Q: What surface does this nanobody cover on its target, an MGMT family protein from Gemmatimonas sp.?

The target sequence is: MSTRPAHPSTRSTRARSAVAKRDGAPAPHVKTLTDAKGSSYPPGRMLIASPLAVQDELASVPEGRVITAPQLRARLARRFGADYTCPITTGIFLRIVAEAALEEARAGEVPVWRVVSENGALLDKLPGGPERQAARLQAEGVAVVRRRSRWFVDDMEHVAMTG

The starting nanobody is: QVQLVESGGGSVQPGGSLRLSCVVSGYTFSTFWMGWFRQVPGKGLEWVSGIIPETGKTYYADSVKGRFTISQDNAKNTVYLQMNSLKPEDTAMYYCAAQVADIFADEPENYWGKGTQVTVSS

Modelled complex:
Amino acid sequence: MSTRPAHPSTRSTRARSAVAKRDGAPAPHVKTLTDAKGSSYPPGRMLIASPLAVQDELASVPEGRVITAPQLRARLARRFGADYTCPITTGIFLRIVAEAALEEARAGEVPVWRVVSENGALLDKLPGGPERQAARLQAEGVAVVRRRSRWFVDDMEHVAMTG
Amino acid sequence: QVQLVESGGGSVQPGGSLRLSCVVSGYTFSTFWMGWFRQVPGKGLEWVSGIIPETGKTYYADSVKGRFTISQDNAKNTVYLQMNSLKPEDTAMYYCAAQVADIFADEPENYWGKGTQVTVSS
Repeated sequence: MSTRPAHPSTRSTRARSAVAKRDGAPAPHVKTLTDAKGSSYPPGRMLIASPLAVQDELASVPEGRVITAPQLRARLARRFGADYTCPITTGIFLRIVAEAALEEARAGEVPVWRVVSENGALLDKLPGGPERQAARLQAEGVAVVRRRSRWFVDDMEHVAMTG
Repeated sequence: QVQLVESGGGSVQPGGSLRLSCVVSGYTFSTFWMGWFRQVPGKGLEWVSGIIPETGKTYYADSVKGRFTISQDNAKNTVYLQMNSLKPEDTAMYYCAAQVADIFADEPENYWGKGTQVTVSS
């Protein structure tokens, strides 16, 4: 069975597809930070997840529910025995997951549209855009509203994941 | 905009106790990390204690372990620092700080309160 992408680029570029980035990323690992003085991060065990770990965690978000970025990070940290998950790399990995799903024509199967900000705002920078995200959430029975230039989930207490 | 307002400072005798509060205002709580720092006149900032709101994990500088306790009340958007067995060396301006990181942010943003004075003297 081949371990290579089906159609690698034949041009002289070195750019990697999102699928290649997802599948080739290092496994999740925990970095221990011992000094918070002057640091952007607290002391403790920080998880650097992976695109595949993020993808797997999203699979647990059922139709009709949404998950916030803090909830996603907390769930990842618990799964891997860390104190918290790096917010910056988690966002990067979510983008890779979304782009990989598009490359594989599996955008409807990987529920990246169920991720929202903590206040319920839809993600302007999600591949496919917030209008498409709103439509997908509405199709699942999640009420969304437009307030001026942004979309929001209407009733976060009802639809947000627990735990 | 996230804003932090400290309260609860004051003067106490050695061995006394104080409880500092830091009320977070702004939009919904999206804070990655919160903590307390202190500054003694003529010296730099010293980290005191921290908490990760989403997981509840707490951290302490060695100089305050066993005497100070950080906690949170998410319903009130408030972080507390219970300071027991206070010493003259604990005299300082105490600052609450928060680090916020939204999804897809390129880097976290840091916010600081204006501080509350704690004075420990007989």

A: It covers a patch of helices and loops where prolines, tyrosines and leucines lie among charged residues. All structures and binding effects here are computed, not measured. Numbering runs sequentially along each chain, without an antibody scheme.

Q: With the start as our working design, is glycine in place of Ile103 affinity-enhancing, affinity-reducing or neutral?

A: Affinity-reducing, by prediction. This CDR3 isoleucine rests against the target's Ala69, Gly91, Leu94 and Leu123. The mutant cannot be placed reliably, but glycine has no side chain and presumably leaves that hydrophobic patch unfilled.

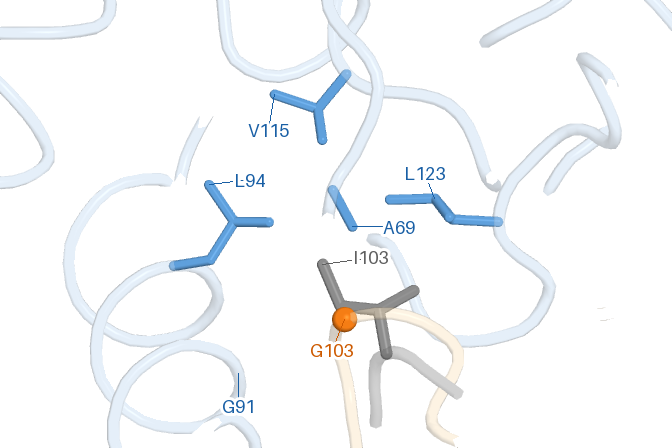
Glycine in place of Ile103, with the old side chain gray, the new residue orange, and target residues Ala69, Gly91, Leu94 and Leu123 blue. These views use one predicted model apiece and draw its polar contacts as dashes; the discussion ignores those that don't recur across predictions.

Q: With leucine in place of Trp33 and isoleucine in place of Lys57, would binding suffer?

A: Yes, it is expected to. Trp33 in CDR1 contacts the target's Pro42, and Lys57 in CDR2 forms a salt bridge with the target's Asp83. Leucine is smaller and isoleucine uncharged, so either swap could be responsible, and no dependable pose emerges.

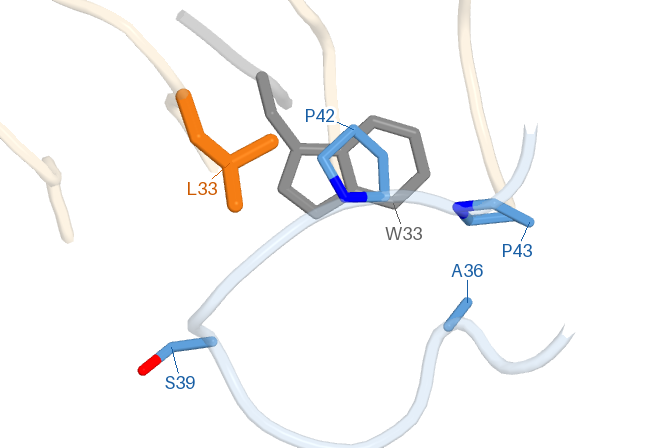
Leucine in place of Trp33, with target residues Ala36, Ser39, Pro42 and Pro43.

Q: Does glycine in place of Phe104 make a stronger binder than the working design, or a weaker one?

A: A weaker one, as modelled. This CDR3 ring lies against the target's Gly91, Leu94, Arg95, Leu123 and Lys125. The mutant's placement is uncertain, but losing so much nonpolar surface is the likely cost.

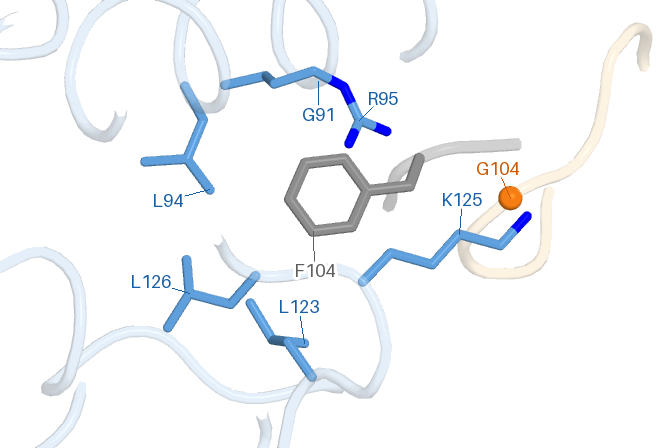
Glycine in place of Phe104, overlaid on the earlier pose, with target residues Gly91, Leu94, Arg95, Leu123 and Lys125.

Q: How does arginine in place of Tyr59 look for binding?

A: Poor; predicted binding deteriorates. Tyr59 in CDR2 leans on the target's Pro43 and hydrogen-bonds to its backbone. A flexible, charged chain may match proline less well than a flat ring does, though there is no trustworthy pose to show it.

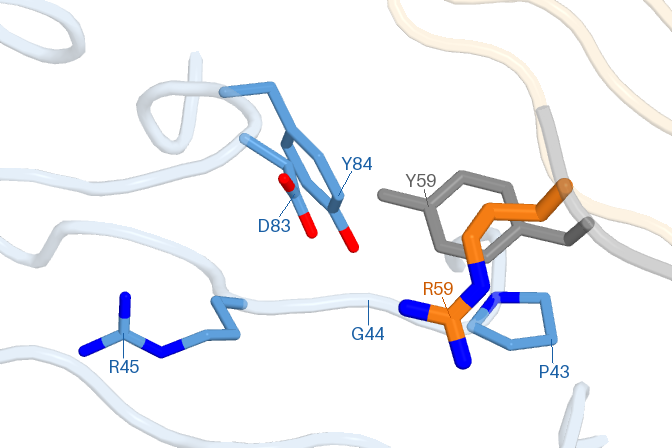
Arginine in place of Tyr59, with target residues Pro43, Arg45, Asp83 and Tyr84.

Q: Do lysine in place of Ile52 and glutamate in place of Ala101 strengthen or weaken the complex?

A: They are predicted to weaken it. Ile52 in CDR2 meets the target's Pro42 and Tyr84, while Ala101 in CDR3 meets its Pro87. Both swaps bring charge to largely nonpolar contacts, but the mutant's arrangement is unresolved and their effects cannot be separated.

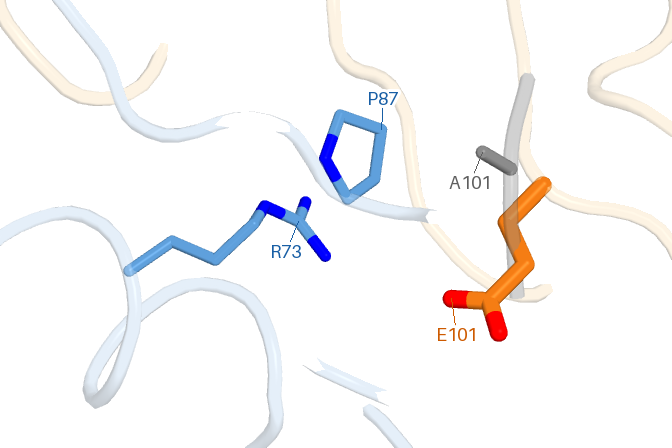
Glutamate in place of Ala101, overlaid on the earlier pose, with target residues Arg73 and Pro87.

Q: How would you classify arginine in place of Ile52: enhancing, reducing or neutral?

A: As reducing computed affinity, so the start remains the working design. No clear pose emerges here either, but this lone swap suggests that a long, positive side chain fits poorly beside the target's Pro42 and Tyr84.

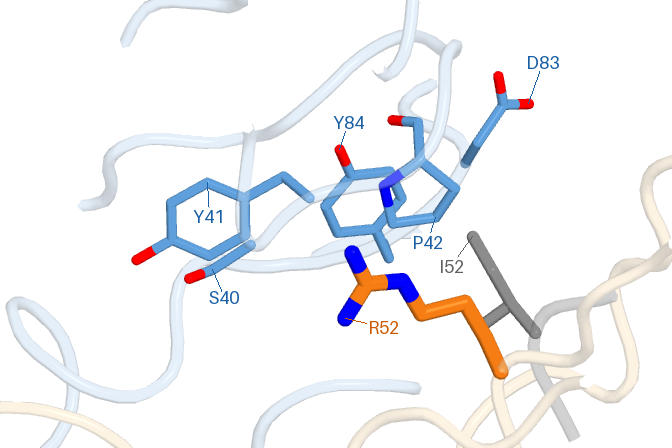
Arginine in place of Ile52, with target residues Tyr41, Pro42, Asp83 and Tyr84.

Q: If we had tyrosine in place of Phe29 and tryptophan in place of Tyr59, would binding suffer?

A: No, predicted binding actually improves, and both swaps enter the working design. Tryptophan keeps the contact and backbone hydrogen bond with the target's Pro43, and its larger ring also reaches Pro42 and Tyr84. Position 29 in CDR1 only grazes the target's Glu118 either way. The broader packing may help, though neither swap is tested alone.

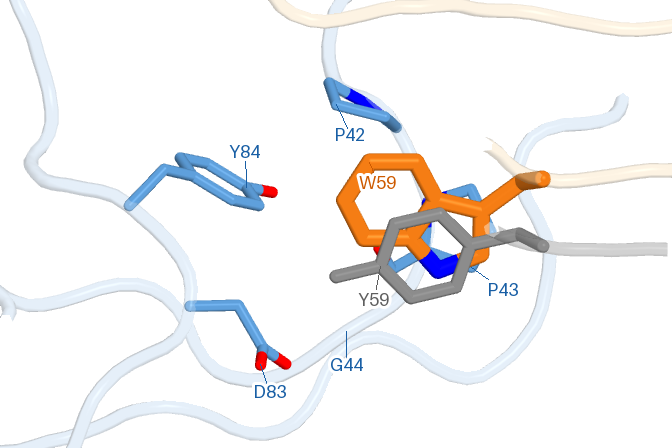
Tryptophan in place of Tyr59, with target residues Pro42, Pro43 and Tyr84.

Q: Which better describes the mutant with histidine in place of Tyr29 and proline in place of Phe32: stronger or weaker?

A: Far weaker, by prediction. Tyr29 only brushes the target's Glu118, but Phe32 in CDR1 nestles among its Tyr41, Pro42, Tyr84 and Pro87. Proline removes that aromatic ring and may distort the loop, although the mutant has no reliable pose and histidine could contribute.

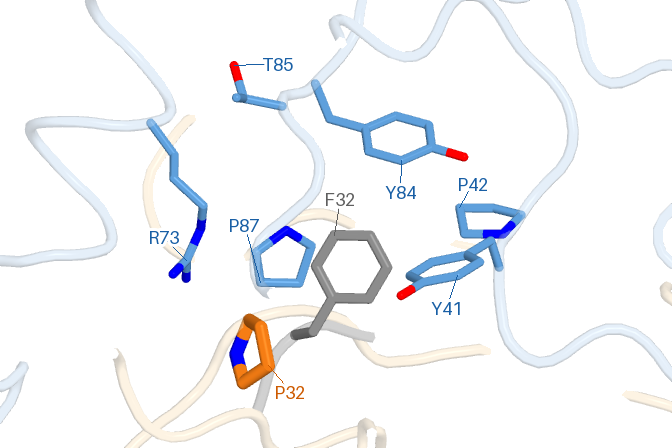
Proline in place of Phe32, with target residues Tyr41, Pro42, Tyr84 and Pro87.

Q: How does histidine in place of Lys57 look?

A: Very promising: modelled binding improves greatly, and the swap is kept. The salt bridge to the target's Asp83 goes, but histidine still touches that residue, adds contact with Tyr84 and hydrogen-bonds to the Pro43 backbone. A compact polar ring seems to suit this spot, even though the binder's Gln99 loses its hydrogen bond to the target's Ser40 backbone.

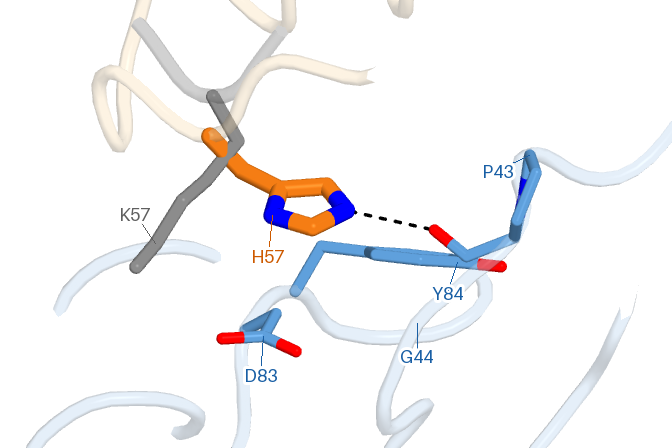
Histidine in place of Lys57, with target residues Pro43, Gly44, Asp83 and Tyr84.

Q: Does isoleucine in place of Thr28 strengthen or weaken the complex?

A: Neither, as computed, so it is not kept. Both residues at this CDR1 position merely skim the target's Glu118 and Asn119. A new contact between the binder's Tyr29 and the target's Ala121 brings no evident benefit.

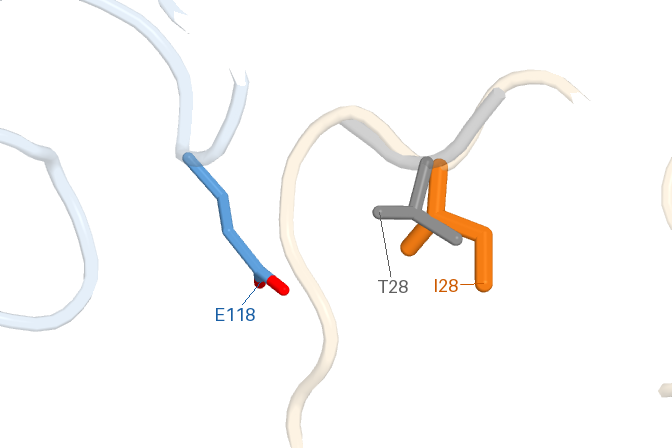
Isoleucine in place of Thr28, with target residue Glu118.

Q: How would you classify methionine in place of Phe32 together with tyrosine in place of Gln99?

A: Strongly affinity-reducing, by prediction. On the target, methionine keeps Tyr84 and Pro87 but trades Tyr41 and Pro42 for Arg73. In CDR3, tyrosine settles against the target's Ser40 and Tyr41, where glutamine hardly reaches Ser40. Hydrogen bonds rearrange too: some form, but the binder's Ser30 and Thr55 lose theirs to the target's Arg73 and Asp83. Those losses may matter, though neither swap can be singled out.

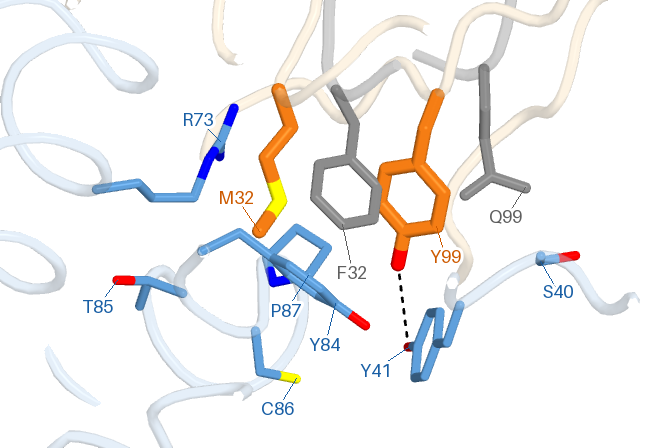
Methionine in place of Phe32 and tyrosine in place of Gln99, with target residues Ser40, Tyr41, Arg73, Tyr84 and Pro87.

Q: With arginine in place of both Glu54 and His57, would binding suffer?

A: Yes, severely, in the prediction. Position 54 in CDR2 keeps the target's Pro70 but exchanges Ala74 for Gln71. Arg57 restores the salt bridge to the target's Asp83, yet gives up histidine's links to Pro43 and Tyr84, and the binder's Thr55 loses its hold on the target's Ala74 and Asp83. The salt bridge apparently cannot offset the pair's other effects.

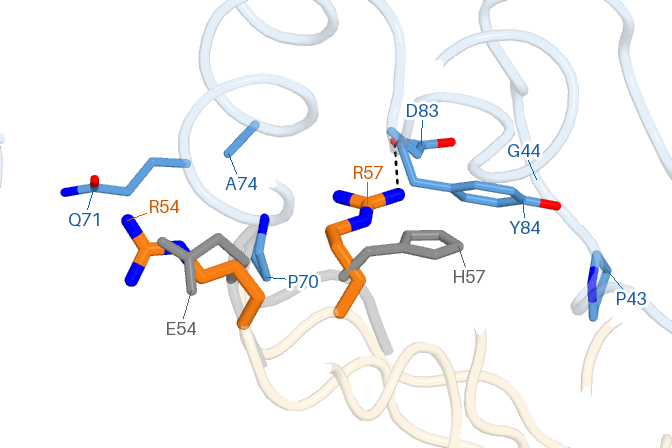
Arginine in place of both Glu54 and His57, with target residues Pro43, Pro70, Gln71, Ala74, Asp83 and Tyr84.

Q: Is the mutant with asparagine in place of Thr55 and methionine in place of Glu107 a stronger binder or a weaker one?

A: A much weaker one, as modelled. In CDR2, asparagine keeps the hydrogen bond to the target's Asp83 backbone but loses threonine's packing against Ala74 and Tyr84, perhaps for want of a methyl group. In CDR3, Glu107 scarcely meets the target's Ile88, and methionine finds no lasting partner. The binder's His57 and Phe104 also lose some packing, and either swap could contribute.

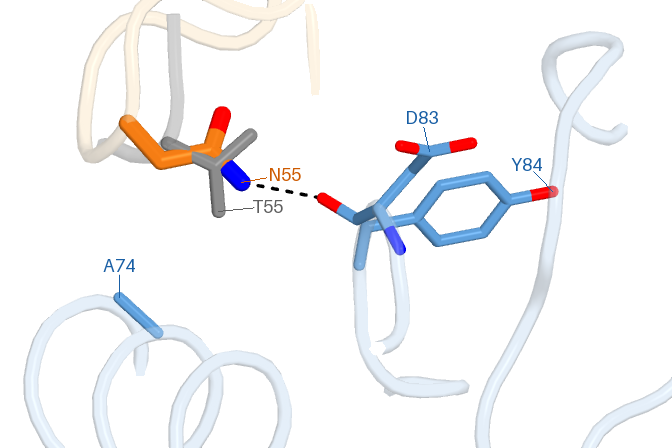
Asparagine in place of Thr55, with target residues Ala74, Asp83 and Tyr84.

Q: How do serine in place of Tyr27 and aspartate in place of Phe32 look?

A: Promising: predicted binding improves, and both join the working design. Serine gives up Tyr27's packing and hydrogen bond with the target's Asn119. Aspartate leaves phenylalanine's tyrosine and proline cluster, touches the target's Pro70 and forms a salt bridge with Arg73.

The pose shifts as well. CDR1 loses several other hydrogen bonds, but its Thr28 gains one to the target's Glu118 backbone, and its Tyr29 meets the target's Met156 and Glu157. Charge pairing in this new pose may repay the lost rings, though the gain belongs to both swaps together.

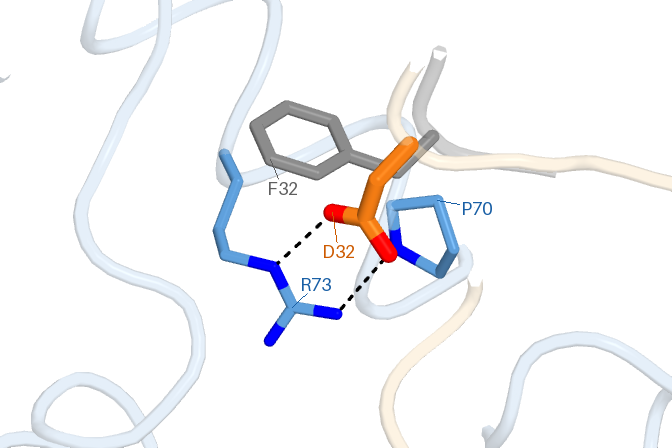
Aspartate in place of Phe32, with the old binder overlaid on the new pose, beside target residues Pro70 and Arg73.

Q: Does asparagine in place of Asp106 strengthen or weaken the complex?

A: It is expected to do neither, and Asp106 stays. Either residue sits at the fringe of the interface in CDR3, just brushing the target's Ile88, so the charge probably matters little.

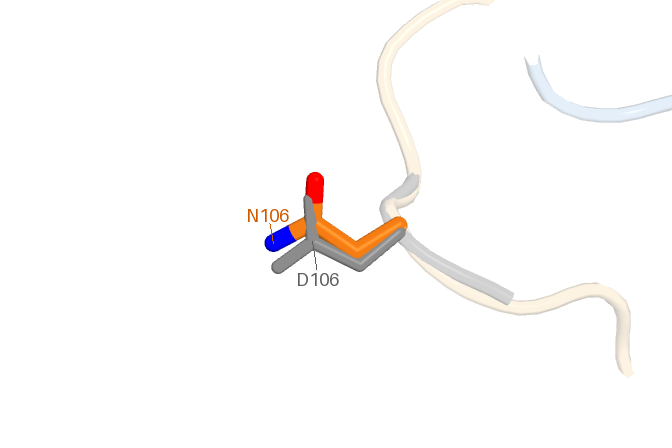
Asparagine in place of Asp106, with no target residue near enough to draw.

Q: Are asparagine in place of Asp32 and leucine in place of Ile103, together, enhancing, reducing or neutral?

A: They reduce predicted affinity. Neutral asparagine loses the salt bridge to the target's Arg73. Leucine keeps most of isoleucine's packing but loses the target's Leu94 and a backbone hydrogen bond with Gly91. Charge, shape or both could explain the decline.

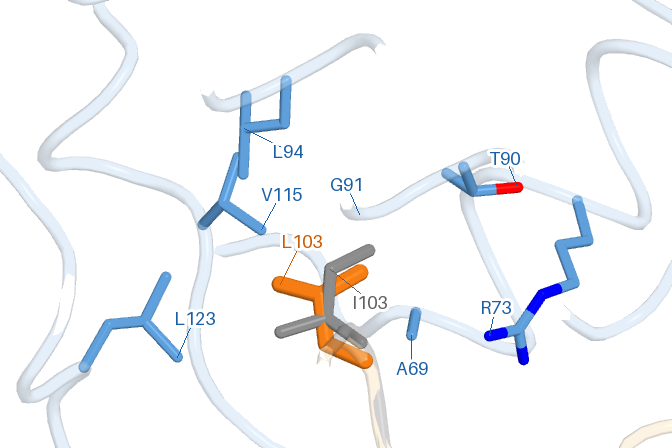
Leucine in place of Ile103, with target residues Ala69, Thr90, Gly91, Leu94 and Leu123.

Q: Which design comes out best overall?

A: The one with serine in place of Tyr27, tyrosine in place of Phe29, aspartate in place of Phe32, histidine in place of Lys57 and tryptophan in place of Tyr59. It is predicted to bind far better than the start, with a confidently modelled interface.

Its sequence is: QVQLVESGGGSVQPGGSLRLSCVVSGSTYSTDWMGWFRQVPGKGLEWVSGIIPETGHTWYADSVKGRFTISQDNAKNTVYLQMNSLKPEDTAMYYCAAQVADIFADEPENYWGKGTQVTVSS

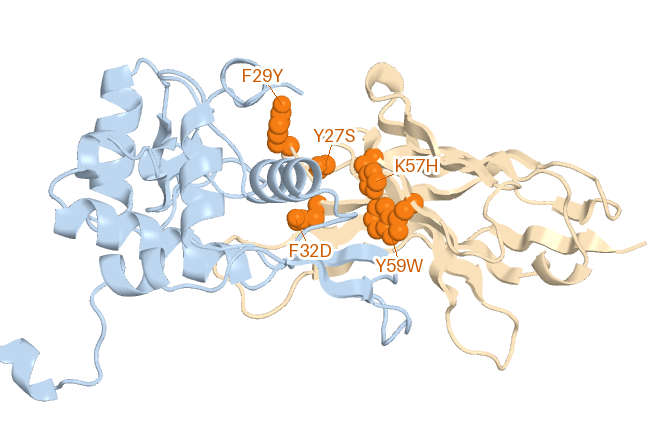
The whole final complex, with the target pale blue, the binder pale orange and side chains that differ from the start as orange spheres.

Q: What does this target want from a binder?

A: The predictions favor hydrophobic bulk at binder positions 103 and 104, with isoleucine and phenylalanine covering the target's patch around Gly91 and Leu123. They favor a broad ring at 59 against the target's Pro42 and Tyr84, and histidine at 57, which in the final pose hydrogen-bonds to the target's Asp83. The binder's compact Ile52 and Thr55 end up against the target's Ala74, while its acidic Asp32 and Glu54 pair with the target's Arg73 and Arg75. Support for Asp32, Glu54, Thr55 and Trp59 comes from paired swaps, so it is less certain.

The predictions disfavor glycine at 103 or 104, and long, positive side chains in CDR2, most clearly at 52 and 59. The fringe swaps at 28 and 106 offer no expected gain.